An antibody Fv against a phage tail fiber protein

The starting design was an antibody Fv, modelled with its third heavy-chain loop and all three light-chain loops resting on a phage tail fiber protein from Nocardiopsaceae, possibly a single domain of it.

Target sequence: MALAADFRNRLLDGGGVGEAVTASLHTSTAEPTAGSDEVTGGSYARQAITWAAASSGSVSVAQEIAFNVPAGTTVRWVGLWDASSTWLGALKTSTDEVFESAGVARVDPATINLTNQP

Starting design: VH: EVQLVQSGAEVKKPGESLKISCKGSGYTFTKGWIGWVRQMPGKGLEWMGVIKPGKSDTRYSPSFQGQVTISADKSISTAYLQWSSLKASDTAMYYCARDMDDLEVVLFPLEYGVWGKGTTVTVSS VL: QSVLTQPPSASGTPGQRVTISCSGSSSNYERTEVYWYQQLPGTAPKLFIYRNNRRPSGVPDRFSGSKSGTSASLAISGLRSEDEADYYCAARDSKLKAGVFGTGTKVTVL

In silico complex, binder last:
Amino acid sequence: MALAADFRNRLLDGGGVGEAVTASLHTSTAEPTAGSDEVTGGSYARQAITWAAASSGSVSVAQEIAFNVPAGTTVRWVGLWDASSTWLGALKTSTDEVFESAGVARVDPATINLTNQP
Amino acid sequence: EVQLVQSGAEVKKPGESLKISCKGSGYTFTKGWIGWVRQMPGKGLEWMGVIKPGKSDTRYSPSFQGQVTISADKSISTAYLQWSSLKASDTAMYYCARDMDDLEVVLFPLEYGVWGKGTTVTVSS
Amino acid sequence: QSVLTQPPSASGTPGQRVTISCSGSSSNYERTEVYWYQQLPGTAPKLFIYRNNRRPSGVPDRFSGSKSGTSASLAISGLRSEDEADYYCAARDSKLKAGVFGTGTKVTVL
């Protein structure tokens, strides 16, 4: 998990739910910084995030996030942004997602779970 | 074609009120933000503030808070910039611009892909 | 006081590469995106770079943007006489809750 340290801490404290309002996709092999190496082209666009209510010390997105992705793209990270478009950090995908043809990248709600476990 | 048409040049005296306009066409006026930018003669660009007409959501740079009023009339697809009492230092070019990022959750837009031609305001005694 | 500082001028001869810096005075600019505007004399500004390094349709690919930390750069390769203009960076200032334009750079083609 490659979230910015201050954002991760706010989520763990229970005060950061809803702070990340948009998501983006990134192609770099290294962790993107300040939004670097974002997917471009085709009908790709950043997507809004809807958070589910917190439950049992964790929070998750309420709905799958779907992105149109142009051909020739390899998705490696999901970027998170606040309402002022400030970069909050990125989550590494479990595997590189290769789009030889244009397609839809889907971010499962379960992949953005954070828990405040002892 | 997305267009912003601004009202014509104004010559005013100090203490007078003024309301200048920016009419949008070629898109859904209530979606997205309209920003206002000042440029004093021979000077750079200054971000004044923005309005999201569908929500009447207005945000100001601290330098302009309380100095001007930004408003909109969505029934005629028009945004406004207004002074209750003009000063000579208000002499400038004023641009309106449309943010091209269609995500409504972003609050401080800077992706101004469409600009009006500007309204010259001259305030002199 | 949050400022995006640019050199007041830059120059080159046709065909040269010119770079323009944009430096934020506060660490809060580290994670914000930078935009660049060209303003030809007597005209409205035009968006040339958005989100650090993307070009809108119609902007020549000899214009490029980059960002590292609180610093951003606009590069013009293959400088042409029509590139003579004022150039402004812009970024959001999350503490002011406002947009901010840079101080501006006049590019002269010699």

Numbering runs sequentially along each chain, without an antibody scheme. Heavy-chain Leu103 and Val105 lay against a patch including target Val21, Thr22 and Ala48. Both chains met the target loop from Ala83 to Trp87, and charged light-chain residues faced target Glu38 and Arg46.

Nothing was measured: the structures were computed, and changes in binding reflect how a prediction rated each interface. Each design was built on the best so far, the baseline, and compared with it.

The first substitution was light-chain Glu33→Asp. The glutamate formed a salt bridge with target Arg46 and lay against Trp81, close to the like charge of Glu38. The design ranked worse and was set aside. Aspartate kept the bridge and the packing and escaped Glu38, so the contacts hardly explain the loss, though a shorter side chain may reach its partners less comfortably.

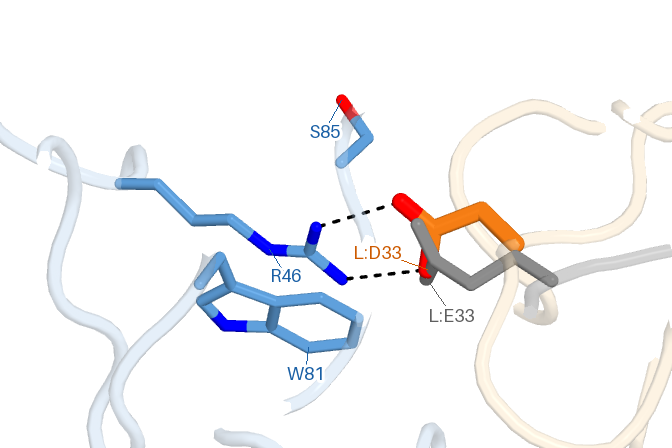
Light-chain Glu33→Asp beside target Arg46, Trp81 and Ser85, with the old side chain gray, the new one orange and target residues blue. In every panel, a dashed line is a polar contact in that particular model; the text goes by what most predictions agree on, which may be fewer bonds.

The next design combined heavy-chain Phe108→Val and light-chain Arg92→Ile. Both original residues leaned on target Ser84, and the arginine also reached Ser85. Predicted affinity was essentially unchanged, so the baseline stayed. Valine still met Ser84, whereas isoleucine only grazed it. This result alone could not distinguish two neutral changes from two that cancelled.

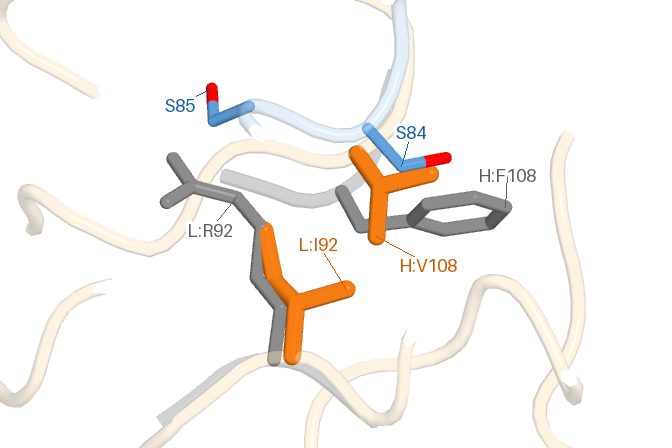
Heavy-chain Phe108→Val and light-chain Arg92→Ile with target Ser84 and Ser85.

Light-chain Arg31→Trp came with light-chain Thr32→Leu. Arg31 rested against target Trp87 and shared a backbone hydrogen bond with it, while Thr32 brushed Ser85 and Thr86. The pair came out far behind in the prediction, with no reliable placement on the target. Added bulk may have crowded this edge, but neither substitution could be singled out.

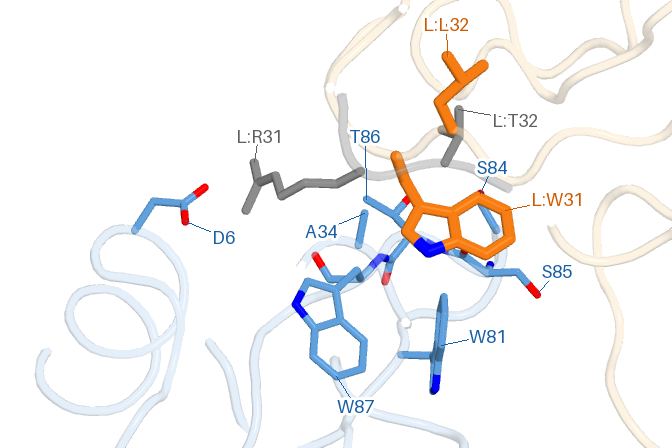
Light-chain Arg31→Trp and Thr32→Leu laid onto the earlier pose, near target Ser85, Thr86 and Trp87.

Heavy-chain Phe108→Val was then tried alone, again replacing the ring against target Ser84. It ranked better and became the baseline. Valine kept that contact, and heavy-chain Val105 now reached target Ala48, suggesting that a compact side chain let the loop settle. By inference, light-chain Arg92→Ile had offset this gain earlier.

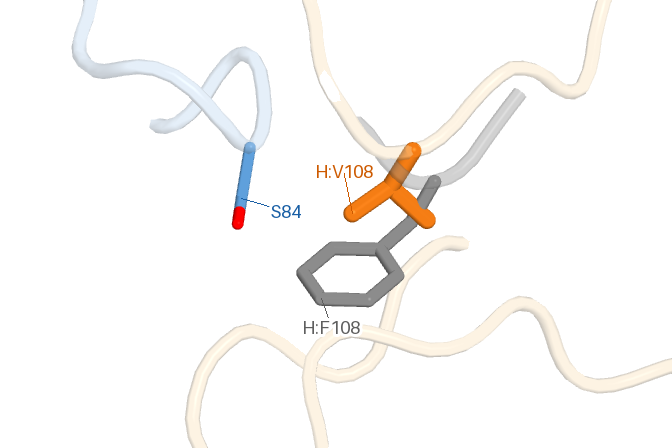
Heavy-chain Phe108→Val beside target Ser84.

Light-chain Arg31→Val changed the residue paired with target Trp87. The predicted effect was strongly negative, and the complex could not be modelled with confidence. A backbone hydrogen bond needs no particular side chain in principle, but a short, branched one may fail to support the local conformation or to lie along the tryptophan.

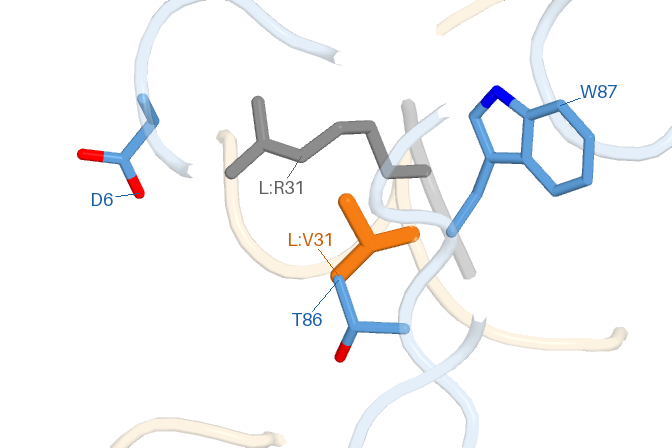
Light-chain Arg31→Val laid onto the earlier pose, near target Asp6, Thr86 and Trp87.

Heavy-chain Pro109→Ser was paired with light-chain Arg92→Val. The proline had no lasting target contact, and the arginine lay against target Ser84 and Ser85. This design was superior by the score, and both substitutions were carried forward. Ser109 skimmed Ser85 and Val92 met Ser84. Heavy-chain Val108 gained backbone hydrogen bonds to target Ala83 and Ser85, and light-chain Thr32 settled against target Thr86. Removing proline may have freed the neighboring backbone, although the credit belongs to the pair.

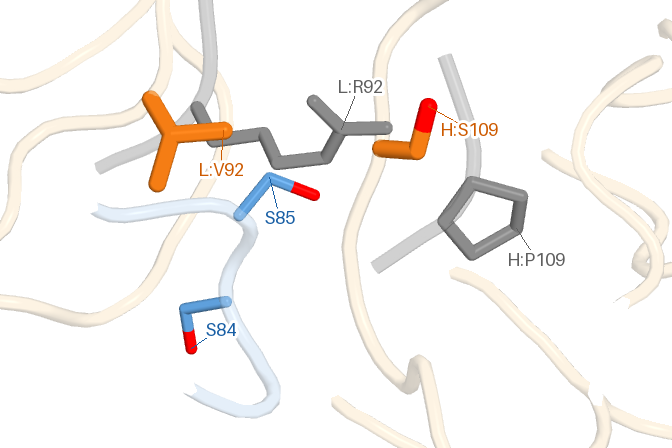
Heavy-chain Pro109→Ser and light-chain Arg92→Val with target Ser84 and Ser85.

Next came heavy-chain Val108→Ala and light-chain Arg54→Gly. The valine sat against target Ser84 between its backbone bonds, and the arginine lay on target Thr40. Predicted affinity was much lower. Alanine preserved the contacts at 108, but glycine left Thr40, and light-chain Val92, Ser94 and Lys97 lost packing against target Ser84 or Thr86. Trimming either side chain could have loosened the fit.

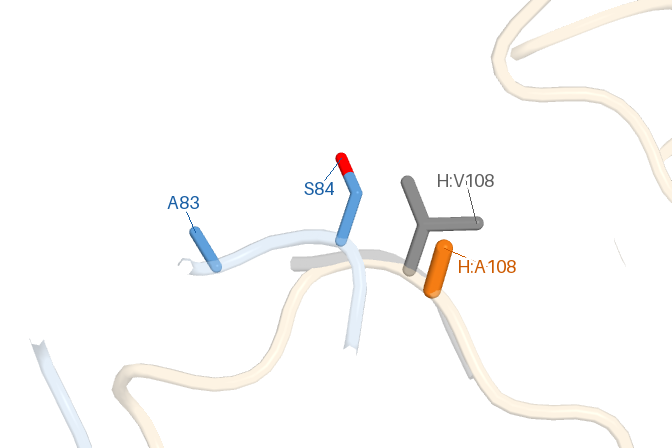
Heavy-chain Val108→Ala with target Ala83 and Ser84.

Heavy-chain Val105→Leu was combined with heavy-chain Ser109→Gly. Val105 touched target Val21 and Ala48, while Ser109 had only a glancing contact with Ser85. The design ranked worse. Leucine held Val21 but lost Ala48, glycine still skimmed Ser85, and a salt bridge between light-chain Lys97 and target Asp82 disappeared. A poorer shape match or a floppier loop could be responsible.

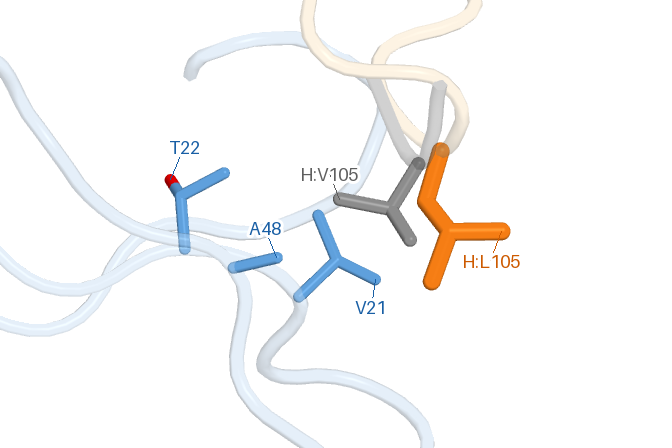
Heavy-chain Val105→Leu with target Val21, Thr22 and Ala48.

Heavy-chain Val108→Arg and light-chain Thr32→Ser altered residues resting on target Ser84 and Thr86, respectively. Together they were far inferior by the score. Arginine made a hydrogen bond to Ser84, but the backbone bond to Ser85 vanished. Serine scarcely reached Thr86, and several surrounding contacts loosened. The new polar bond apparently could not make up for the lost fit, whichever substitution caused it.

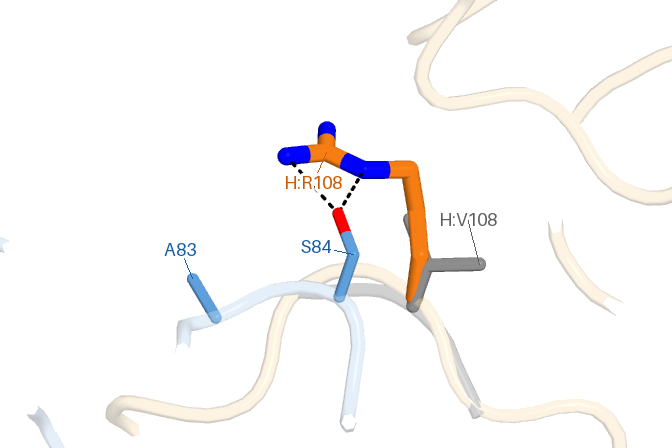
Heavy-chain Val108→Arg with target Ala83 and Ser84.

Heavy-chain Val108→Tyr, on its own, replaced the valine nestled against target Ala83, Ser84 and Ser85. It came out behind in the prediction. Tyrosine made only faint contact with these residues, both backbone bonds were gone, and nearby light-chain packing thinned. As with the original phenylalanine, a ring seemed too bulky for a close approach.

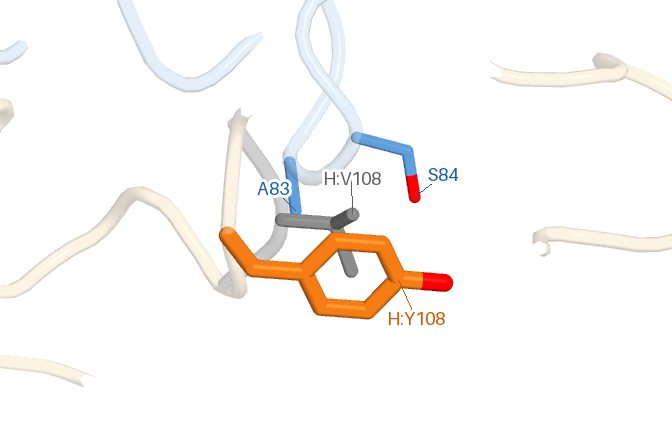
Heavy-chain Val108→Tyr with target Ala83 and Ser84.

Light-chain Arg54→Phe changed the side chain lying on target Thr40. The predicted effect was negative. Phenylalanine still covered Thr40, so lost packing was no explanation. Charge may matter here, since the arginine had formed a salt bridge with target Glu38 in the starting model, something neither phenylalanine nor glycine can do.

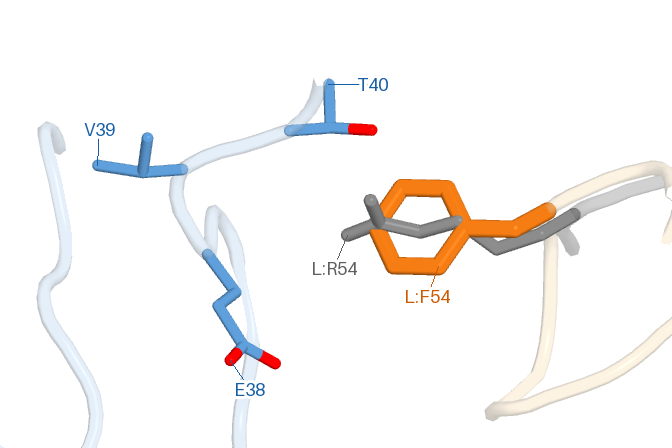
Light-chain Arg54→Phe with target Glu38, Val39 and Thr40.

Light-chain Glu33→Tyr replaced the acid that bridged to target Arg46 and touched Trp81. It ranked far worse. Tyrosine retained Trp81 and made hydrogen bonds to target Glu38 and the Gly35 backbone, but the salt bridge was lost, and light-chain Arg51 shifted from Arg46 to Glu38. Pairing with Arg46 probably mattered more than the new bonds, consistent with the milder loss for aspartate.

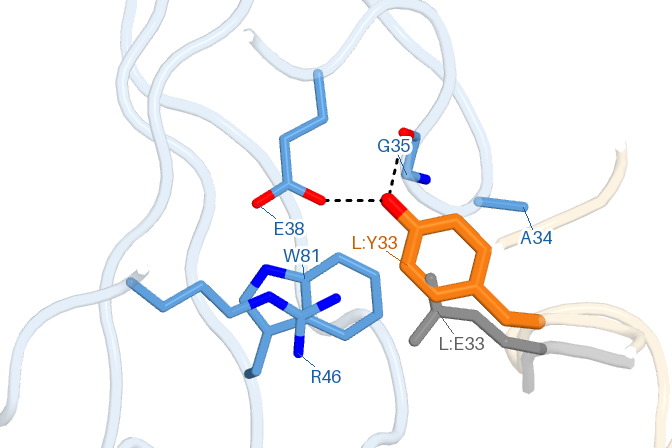
Light-chain Glu33→Tyr with target Gly35, Glu38, Arg46 and Trp81.

Light-chain Arg31→Lys revisited the backbone partner of target Trp87. The design ranked about level, and arginine was retained. Lysine kept the hydrogen bond and lay along the tryptophan. Set beside the valine result, this suggests that a long, flexible, positive side chain suits the position, though length and charge were not separated.

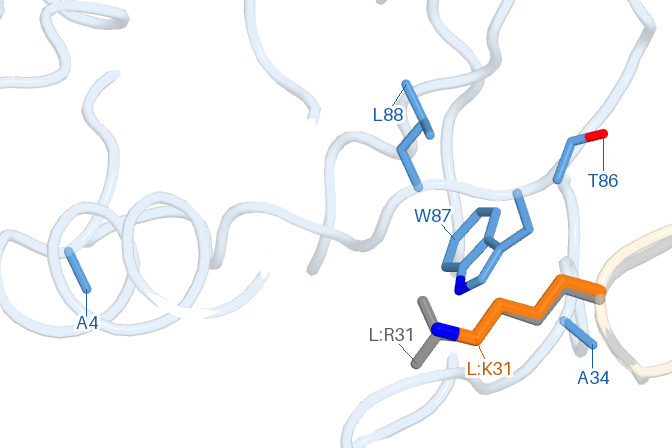
Light-chain Arg31→Lys with target Thr86, Trp87 and Leu88.

Light-chain Glu33→Arg was combined with light-chain Arg51→Tyr. Both original residues contacted target Arg46, the glutamate through its salt bridge and the arginine by packing despite their like charge. Predicted affinity was far lower, and no dependable pose emerged. A positive charge at 33 would plausibly repel Arg46, but the tyrosine's share of the loss is unknown.

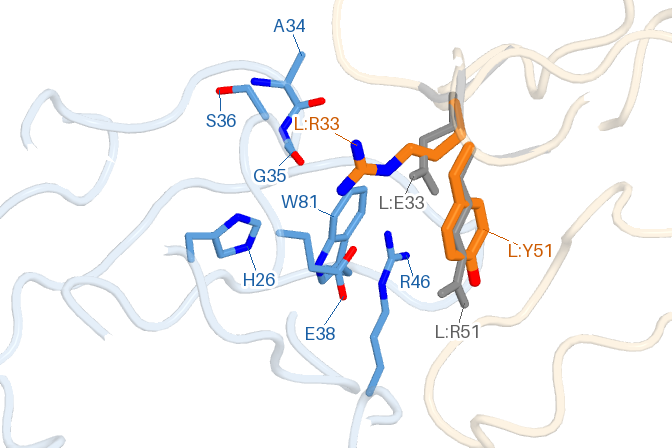
Light-chain Glu33→Arg and Arg51→Tyr laid onto the earlier pose, near target Glu38, Arg46 and Trp81.

In the first heavy-chain loop, Trp33→Ala replaced a large residue with no persistent target contact. The design came out ahead in the prediction and became the baseline. Alanine made no lasting contact either, and heavy-chain Leu107 and light-chain Val92 lost packing against target Ala83 and Ser84, respectively. The contacts do not explain this gain, which may have come indirectly from extra room for neighboring loops.

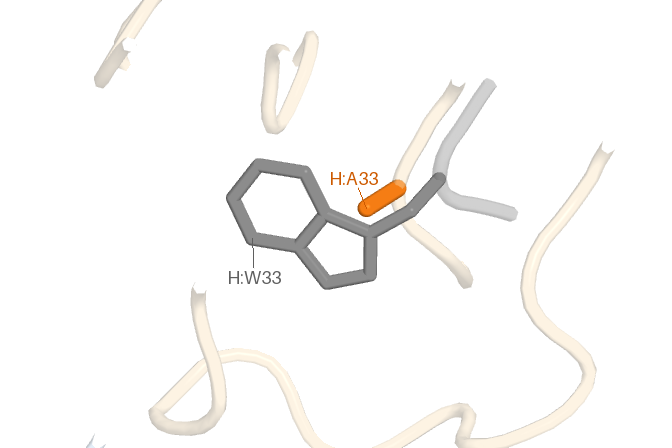
Heavy-chain Trp33→Ala, with no target residue close enough to be drawn.

Heavy-chain Leu107→Phe changed a residue whose backbone was hydrogen-bonded to target Ala83. The predicted effect was neutral, and leucine stayed. Phenylalanine kept the bond and added packing on Ala83, while heavy-chain Arg59 gained a hydrogen bond to target Ser84. The backbone pairing may be what counts here, since the additions brought no clear benefit.

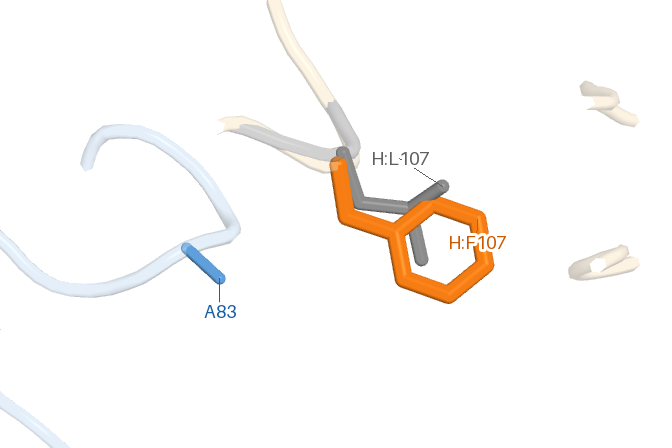
Heavy-chain Leu107→Phe beside target Ala83.

The best design overall carried heavy-chain Trp33→Ala, Phe108→Val and Pro109→Ser, together with light-chain Arg92→Val. It ranked far better than the start, and its interface was predicted with confidence.

Final design: VH: EVQLVQSGAEVKKPGESLKISCKGSGYTFTKGAIGWVRQMPGKGLEWMGVIKPGKSDTRYSPSFQGQVTISADKSISTAYLQWSSLKASDTAMYYCARDMDDLEVVLVSLEYGVWGKGTTVTVSS VL: QSVLTQPPSASGTPGQRVTISCSGSSSNYERTEVYWYQQLPGTAPKLFIYRNNRRPSGVPDRFSGSKSGTSASLAISGLRSEDEADYYCAAVDSKLKAGVFGTGTKVTVL

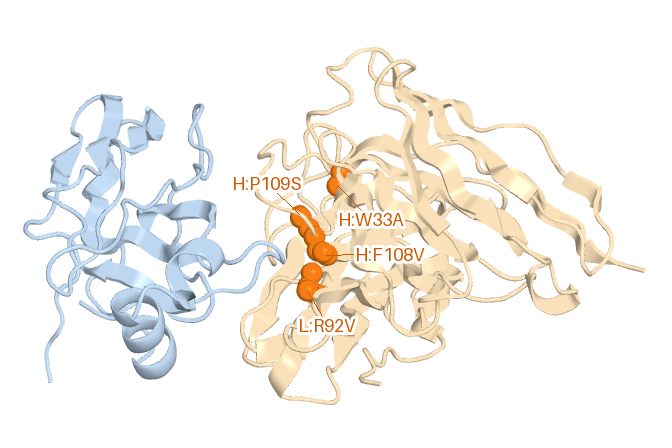
The final complex, with the target pale blue, the binder pale orange and side chains that differ from the start shown as orange spheres.

For this target, the predictions favor close backbone pairing with the loop from Ala83 to Trp87, through heavy-chain 107 and 108 and light-chain 31. They favor a compact valine at heavy-chain 108, accept leucine or phenylalanine at 107, and prefer arginine or lysine at light-chain 31. Heavy-chain Ser109 and light-chain Val92 were favored as a pair, and heavy-chain Ala33 helped from outside the contact surface.

Elsewhere, they favor glutamate at light-chain 33 facing target Arg46, and arginine at light-chain 54 beside target Glu38 and Thr40. Heavy-chain Leu103 and Val105 supplied nonpolar packing around target Val21, Thr22 and Ala48, and light-chain Lys97 paired with target Asp82, though none was tested alone. The predictions argue against rings at heavy-chain 108, a short branched residue at light-chain 31, and giving up the charge at light-chain 33 or 54, even when the replacement offers contacts of its own.